# Designing a minibinder for UPF0102 protein SAMN05660330_01058

The target is the bacterial UPF0102 protein SAMN05660330_01058.

Target sequence: MLNRLQLLGKNGEKRAAGFLKRNGFKLVEQNFRCRYGEIDIIAYDGPCLVFVEVKTRSSNDYGNPLSAVTARKQQQICKAAQLFLAQKNLYHCQVRFDVVAVLHQKGQPPRIDLVKNAFEYCL

Starting binder sequence: SLLILKFHVERFKEKYKRIVKGGKKVTEESVKKFWDKNIPEEEKEEIREVLKAMGLTEEDFYEIMATVDNQ

Predicted starting complex, target first:
């Protein structure tokens, strides 16, 4: 049985996937795992293959920007993306790194924001 | 770097098919054995250099090769 934090994270990822679909993205894979970590969502936005980090927060997160991804996490995502591209023989794809921020609000539907090009390809 | 990796992946795949004949499934283990036995040290170093530039490891190369061949 999943604990409360795991359920909140899974709910955020499900909401992010739905949001992306409604906005015209074509989902390719979710929860791609490798030794460098996990990429939450991989999807096409038109011709662009997009690697998406989902950040889930409550409205009580003081001073923490929802779209920020640490340099270490950016490196992990970049390495995982390179591995995915090589494994799928997608060497010629235009790539982009986005963040979907899911903000849970008390008594309200969650706010979902997409930040395109949240960080650049760092390698 | 990614295009350089593509070159090495394709060259390795060509050598693998030429030497390892038959319908056996390609695994990380079989790729590592082939690497150890059949790949010249100079070529290994070329591959290691591109992997290092991408922040990847030799083990990642074995996984890529095993994944690419498993339709």
């Amino acid at each position: 049985m999943l604990n409360r934090l795991q359920l909140l994270g899974k709910n955020g990822e499900k909401r992010a996937a739905g949001f992306l679909k409604r906005n015209g993205f074509k989902l390719v894979e979710q929860n791609f795992r490798c030794r460098y970590g996990e990429i939450d969502i991989i999807a096409y936005d038109g011709p662009c293959l997009v690697f998406v980090e989902v950040k889930t927060r409550s409205s009580n997160d003081y001073g923490n920007p929802l779209s920020a991804v640490t340099a270490r996490k950016q490196q992990q995502i970049c390495k995982a993306a390179q591995l995915f591209l090589a494994q799928k023989n997608l060497y010629h794809c235009q790539v982009r790194f986005d963040v979907v921020a899911v903000l849970h609000q008390k008594g309200q539907p969650p706010r979902i924001d997409l930040v395109k090009n949240a960080f650049e390809y760092c390698l | 770097s990614l295009l350089i990796l593509k070159f090495h992946v394709e060259r390795f795949k060509e050598k693998y098919k030429r030497i390892v004949k038959g319908g056996k499934k390609v695994t990380e283990e079989s790729v590592k054995k082939f690497w150890d036995k059949n790949i010249p040290e100079e070529e290994k170093e070329e591959i290691r250099e591109v992997l290092k530039a991408m922040g990847l490891t030799e083990e990642d190369f074995y996984e890529i090769m095993a994944t690419v061949d498993n339709q």

All structures and effects described here are computed predictions, and none has been checked by experiment.

## Helix 1 and the start of helix 4

Design 1 changes binder leucine 3 to tyrosine, lysine 6 to glutamate and aspartate 60 to lysine. In helix 1, Leu3 rests against target His92, while Lys6 hydrogen-bonds to it and lies along target Tyr91. In helix 4, Asp60 forms a salt bridge with target Arg35 and a hydrogen bond with target Tyr36. How does the complex respond?

Result: Computed binding goes down sharply, and no reliable bound arrangement emerges. Placing a positive lysine beside Arg35 is a plausible cause, but the three substitutions cannot be separated.

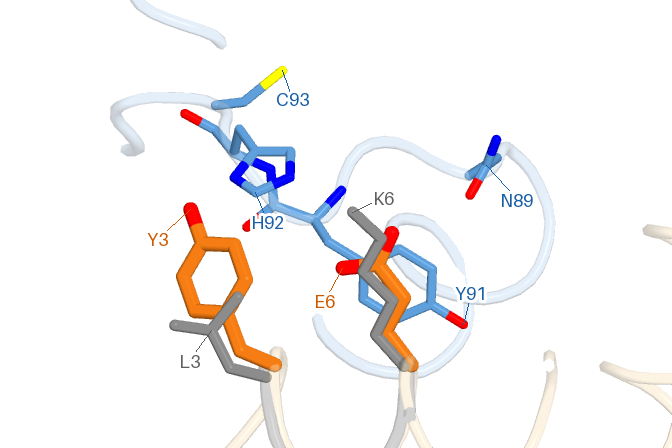
Leucine 3 to tyrosine and lysine 6 to glutamate, overlaid on the starting pose near target Tyr91 and His92, with old side chains gray, new ones orange and target residues blue. In every panel, a dashed line is a polar contact in that particular model; the text goes by what most predictions agree on, which may be fewer bonds.

Design 2 changes binder glutamate 59 to tryptophan. This helix 4 glutamate only grazes target Arg35. What follows?

Result: The substitution is predicted to destabilize the complex greatly, leaving the binder's placement uncertain. The bulky ring may fit poorly here, though so faint an original contact does not explain the loss.

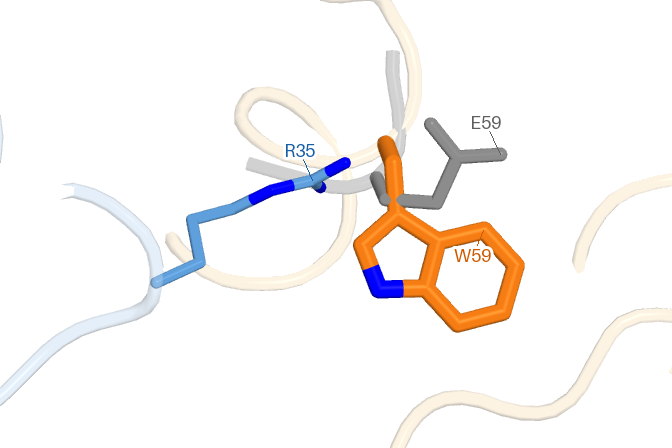
Glutamate 59 to tryptophan, beside target Arg35.

Design 3 changes binder leucine 2 to valine. From helix 1, Leu2 nestles against target Leu85 and Tyr91. What does the shorter side chain do?

Result: Computed binding goes down steeply, with no dependable docking. Valine is still hydrophobic, but it probably lacks the reach to cover this patch, and it suits a helix less well.

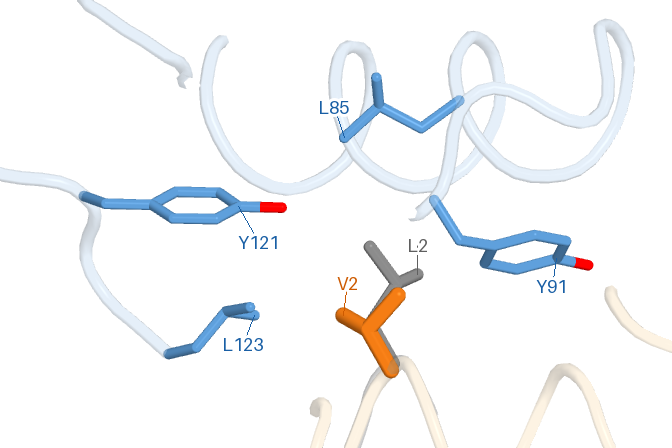
Leucine 2 to valine, with target Leu85, Tyr91, Tyr121 and Leu123.

## Around the loop between helices 3 and 4

Design 4 changes binder methionine 54 to glutamine, leucine 56 to valine and glutamate 59 to aspartate. Met54 in helix 3 leans on target Gln82, Leu56 in the loop meets target Tyr36, and Glu59 skims target Arg35. What is their joint effect?

Result: They are predicted to destabilize the complex severely, and its geometry becomes unclear. Less nonpolar surface at positions 54 and 56 could be responsible, although no substitution is isolated.

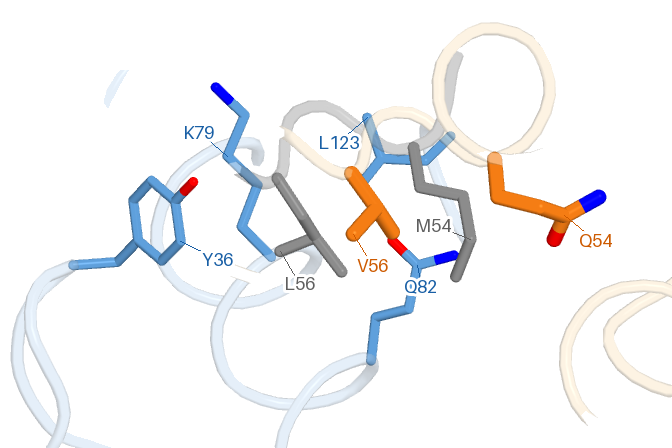
Methionine 54 to glutamine and leucine 56 to valine, near target Tyr36, Lys79 and Gln82.

Design 5 changes only binder aspartate 60 to glutamine. Asp60 pairs with target Arg35 and both touches and hydrogen-bonds to target Tyr36. How does a neutral amide fare?

Result: Computed binding goes down by a wide margin, and the binder finds no convincing position. Glutamine can form hydrogen bonds, but it is longer and uncharged, which suggests that this site needs a compact negative group.

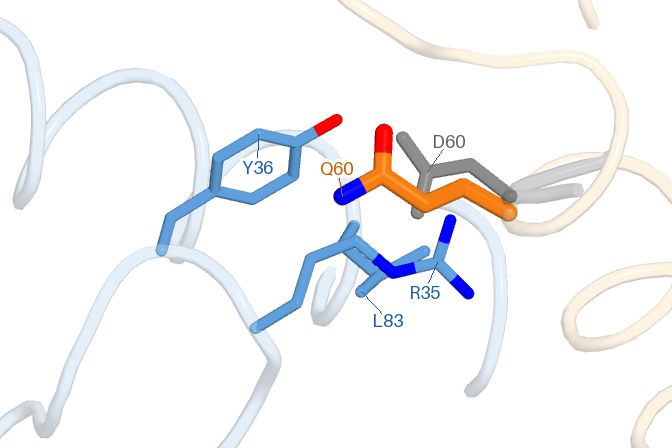
Aspartate 60 to glutamine, overlaid on the starting pose with target Arg35, Tyr36 and Leu83.

Design 6 changes binder lysine 6 to valine, threonine 57 to isoleucine and aspartate 60 to tyrosine. Lys6 contacts target Tyr91 and His92, the loop's Thr57 hydrogen-bonds to target Arg35, and Asp60 engages target Arg35 and Tyr36. What happens?

Result: A large destabilization is predicted, with no trustworthy model of the complex. Tyrosine, like lysine and glutamine before it, removes the negative charge at position 60. That may be enough, though the other substitutions could contribute.

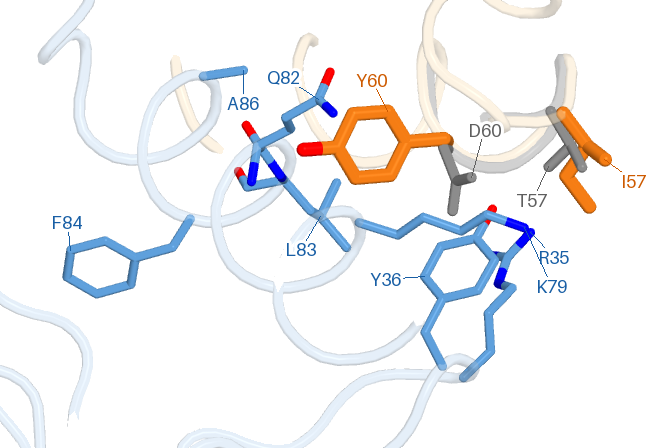
Aspartate 60 to tyrosine and threonine 57 to isoleucine, overlaid on the starting pose near target Arg35, Tyr36 and Leu83.

Design 7 changes binder glutamate 63 to serine. This helix 4 residue makes a salt bridge to target Arg35 and a hydrogen bond to target Gln87. Which way does the prediction go?

Result: Computed binding is essentially unchanged, and the starting design remains the running best. Serine gives up the salt bridge but still hydrogen-bonds to Gln87. Arg35 seems able to spare this partner while binder Asp60 is present.

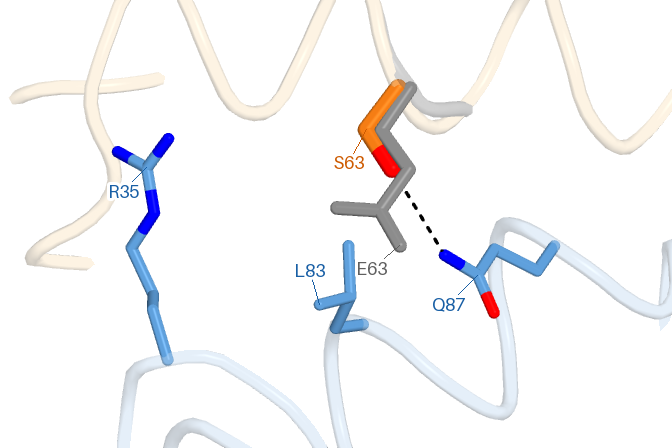
Glutamate 63 to serine, with target Arg35, Leu83 and Gln87.

Design 8 changes binder leucine 56 to glycine, glutamate 59 to glutamine and threonine 67 to tyrosine. Leu56 lies against target Tyr36, Glu59 brushes target Arg35, and Thr67 in helix 4 rests on target Gln87. How does this combination fare?

Result: Computed binding goes down heavily, and the docking is unresolved. Glycine removes a hydrophobic side chain and may loosen the loop, while tyrosine could crowd Gln87. Their shares of the loss are unknown.

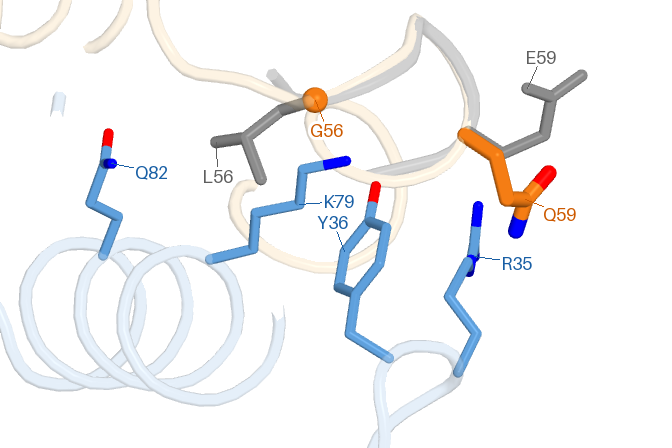
Leucine 56 to glycine and glutamate 59 to glutamine, overlaid on the starting pose near target Arg35, Tyr36 and Lys79.

## The interface rim and beyond

Design 9 changes binder leucine 5 to asparagine. Leu5, in helix 1, makes only glancing contact with target Ala86. What is the effect?

Result: Asparagine is predicted to destabilize the complex strongly, and no clear binding mode remains. The light contact hardly accounts for this. A polar residue with little liking for helices may instead unsettle the binder's own structure.

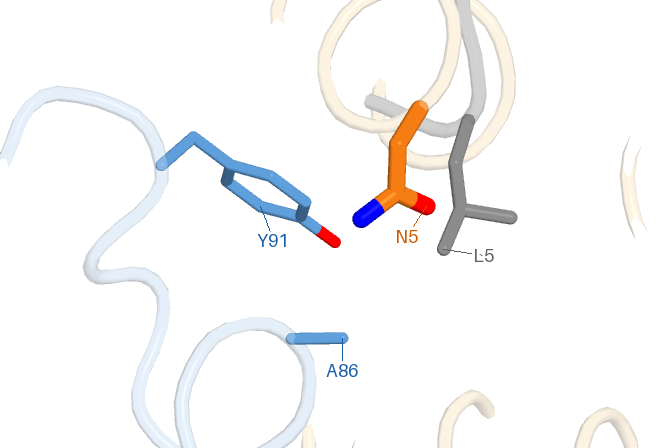
Leucine 5 to asparagine, overlaid on the starting pose with target Ala86 and Tyr91.

Design 10 changes binder aspartate 69 to leucine. Asp69 sits in helix 4 and has no lasting contact with the target. What does the swap do?

Result: Computed binding goes up, and this design becomes the running best. Leu69 makes no lasting target contact either, but the interface shifts. Binder Glu28 gains a salt bridge to target Arg35, the backbone of binder Gly55 hydrogen-bonds to target Lys79, and binder Leu56 also settles against Lys79. Binder Val68 loosens its contact with target Gln87. Leucine favors helices more than aspartate does, so it may act indirectly by steadying helix 4.

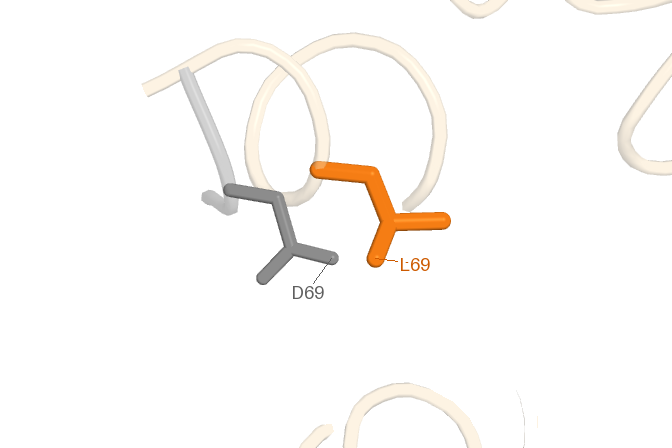
Aspartate 69 to leucine, with no target residue near enough to draw.

Design 11, built on the Leu69 binder, changes serine 30 to aspartate. Ser30 in helix 2 has no regular partner on the target. Does the prediction move?

Result: Computed binding goes down, so Ser30 stays. Asp30 also has no target partner, yet binder Leu3 loses its contact with target His92. The effect is presumably indirect, and the contacts do not reveal its route.

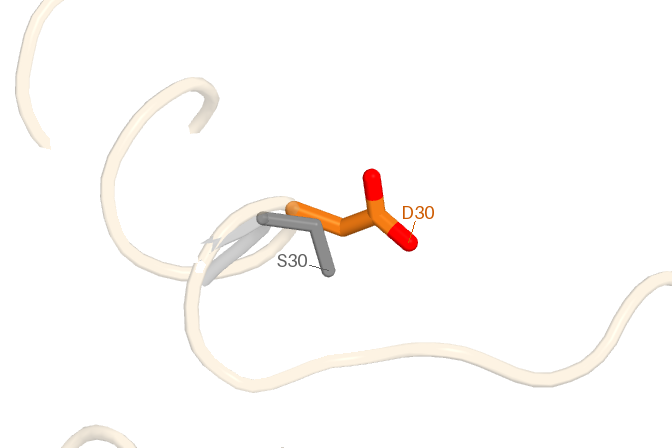
Serine 30 to aspartate, with no target residue close enough to show.

Design 12 changes binder leucine 3 to methionine, lysine 44 to arginine and threonine 67 to serine. Leu3 meets target His92, Thr67 meets target Gln87, and Lys44 in helix 3 is not part of the interface. What do they do together?

Result: Computed binding holds about level, and the running best is unchanged. Met3 and Ser67 keep the same partners, and Arg44 gains none. Each substitution preserves the general chemistry, which probably explains the tolerance.

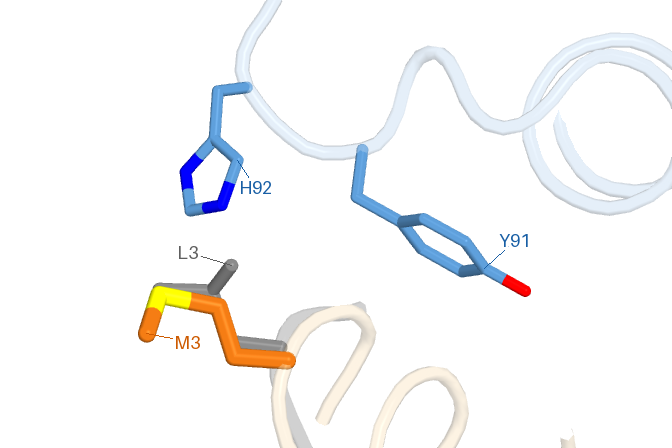
Leucine 3 to methionine, beside target Tyr91 and His92.

Design 13 changes binder asparagine 38 to histidine. Asn38 belongs to helix 2 and makes no persistent target contact. What is the outcome?

Result: The substitution is predicted neither to stabilize nor to destabilize the complex appreciably, and it is not kept. His38 also stays out of the interface, so this polar exchange seems to matter little.

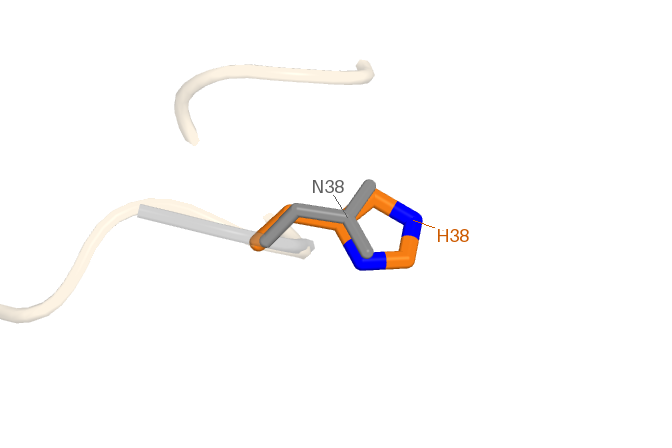
Asparagine 38 to histidine, with no target residue within drawing range.

## The loop and the surrounding helices

Design 14 changes binder methionine 54 to asparagine, leucine 56 to tyrosine and glutamine 71 to methionine. In the running best, Met54 lies against target Gln82 and makes a backbone hydrogen bond to it. Leu56 fits among target Tyr36, Lys79 and Leu83, and the terminal Gln71 hydrogen-bonds to the backbone of target Gln87. How does the complex respond?

Result: Computed binding goes down drastically, without a credible bound position. Asparagine offers less nonpolar surface, tyrosine may overfill the space at position 56, and methionine lacks glutamine's hydrogen-bonding amide. Any of these could contribute.

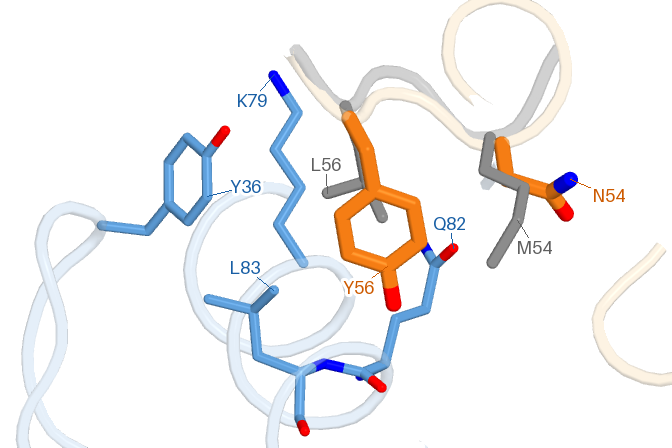
Leucine 56 to tyrosine and methionine 54 to asparagine, overlaid on the earlier pose with target Tyr36, Lys79, Gln82 and Leu83.

Design 15 changes binder leucine 3 to methionine, tryptophan 35 to methionine and threonine 57 to valine. Leu3 rests on target His92, binder Trp35 in helix 2 has no consistent target contact, and Thr57 now only brushes target Tyr36. What follows?

Result: The set is predicted to stabilize the complex, and all three substitutions join Leu69 in the running best. Met3 keeps the His92 contact, Met35 remains outside the interface, and Val57 lightly touches target Arg35 and Tyr36. Arg35 loses its salt bridge to binder Glu28 and a hydrogen bond to the backbone of binder Glu59. The contacts therefore do not explain the gain, and no single substitution can take the credit.

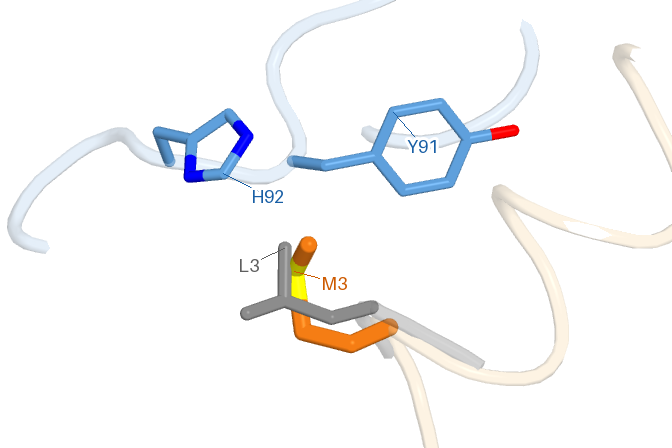
Leucine 3 to methionine, shown with target Tyr91 and His92.

Design 16 changes glutamate 10 to aspartate in this updated binder. Glu10, in helix 1, just reaches target Asn89. What does shortening it do?

Result: Computed binding stays much the same, and Glu10 is retained. Aspartate keeps the charge but no longer reliably reaches Asn89, suggesting that this contact adds little.

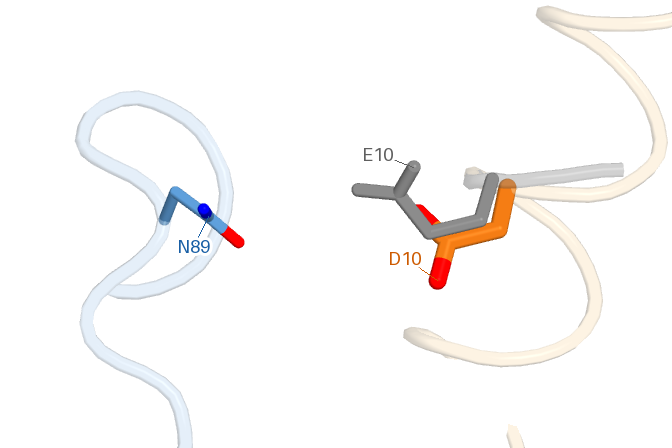
Glutamate 10 to aspartate, near target Asn89.

Design 17 changes binder aspartate 36 to asparagine, asparagine 38 to histidine and threonine 67 to serine. The first two sit in helix 2, outside the interface, while Thr67 touches target Gln87. Where does this leave the complex?

Result: Its predicted stability is about the same, and none of the substitutions is carried forward. Asn36 and His38 find no target partners, and Ser67 again meets Gln87. Threonine's extra methyl group appears dispensable.

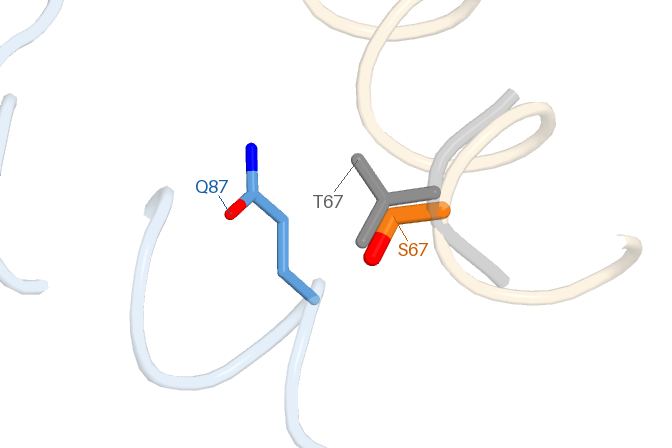
Threonine 67 to serine, beside target Gln87.

Design 18 changes binder glycine 55 to phenylalanine, threonine 67 to arginine and valine 68 to threonine. The loop's Gly55 hydrogen-bonds through its backbone to target Lys79. In helix 4, Thr67 lies against target Gln87, and Val68 grazes target Ala86 and Gln87. What is their effect?

Result: Computed binding goes down markedly, and the binder cannot be placed with confidence. Phenylalanine may clash with the target or prevent a turn that glycine allows. Arginine, like tyrosine earlier, may be too large for position 67, but neither is tested alone.

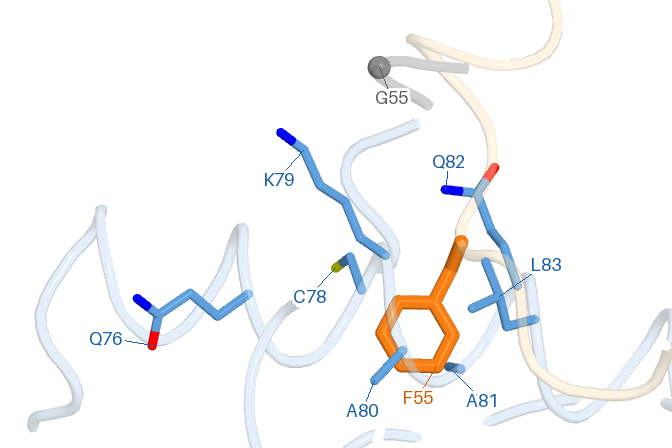
Glycine 55 to phenylalanine, overlaid on the earlier pose near target Lys79, Gln82 and Leu83.

Design 19 changes binder methionine 54 to proline. At the end of helix 3, Met54 contacts target Gln82 and forms a backbone hydrogen bond with it. How does proline fare?

Result: It is predicted to destabilize the complex greatly, and Met54 stays. Pro54 still touches Gln82, and binder Leu5 gains a contact with target Tyr91, but the backbone hydrogen bond disappears. Proline's ring may distort the helix end. Like glutamine and asparagine, it also lacks methionine's long nonpolar side chain.

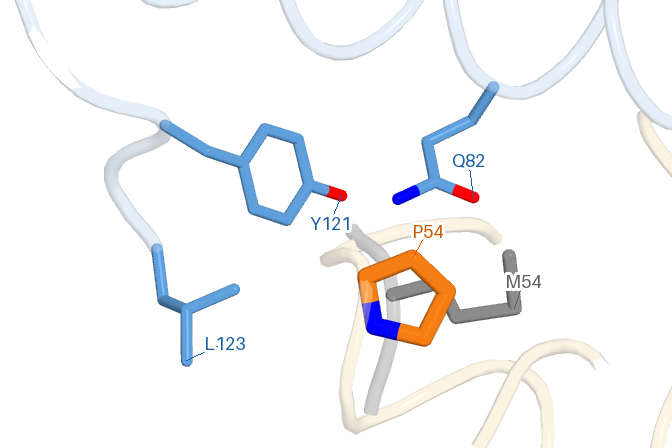
Methionine 54 to proline, with target Gln82, Tyr121 and Leu123.

## The interface as a whole

Design 15 is the best overall, with computed binding far above that of the start. It carries leucine 3 to methionine, tryptophan 35 to methionine, threonine 57 to valine and aspartate 69 to leucine.

Final binder sequence: SLMILKFHVERFKEKYKRIVKGGKKVTEESVKKFMDKNIPEEEKEEIREVLKAMGLVEEDFYEIMATVLNQ

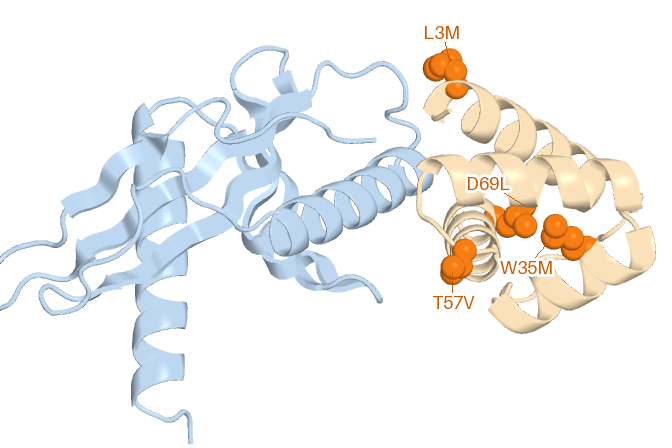
The whole final complex, with the target pale blue, the binder pale orange and side chains that differ from the start as orange spheres.

The predictions favor aspartate at binder position 60, facing target Arg35 and Tyr36. Binder Glu63 also pairs with Arg35, but serine is tolerated there. In helix 1, they favor leucine at position 2 against target Tyr91, leucine at position 5, and leucine or methionine at position 3 against target His92. Binder Lys6 also lies along Tyr91, though it is never varied alone.

Around the loop, the favored residues are binder Met54 against target Gln82, Gly55 with its backbone bond to target Lys79, and Leu56 among target Tyr36, Lys79 and Leu83. The evidence for the last two comes from combined substitutions. In helix 4, the unvaried Ile64 covers target Ala86, a small threonine or serine at position 67 suits target Gln87, and leucine is preferred to aspartate at position 69, outside the interface.

The predictions argue against removing the negative charge at binder position 60, shortening Leu2, or introducing asparagine at 5, aspartate at 30, proline at 54 or tryptophan at 59. More tentatively, they disfavor bulky side chains at positions 55 and 67 and resizing Leu56.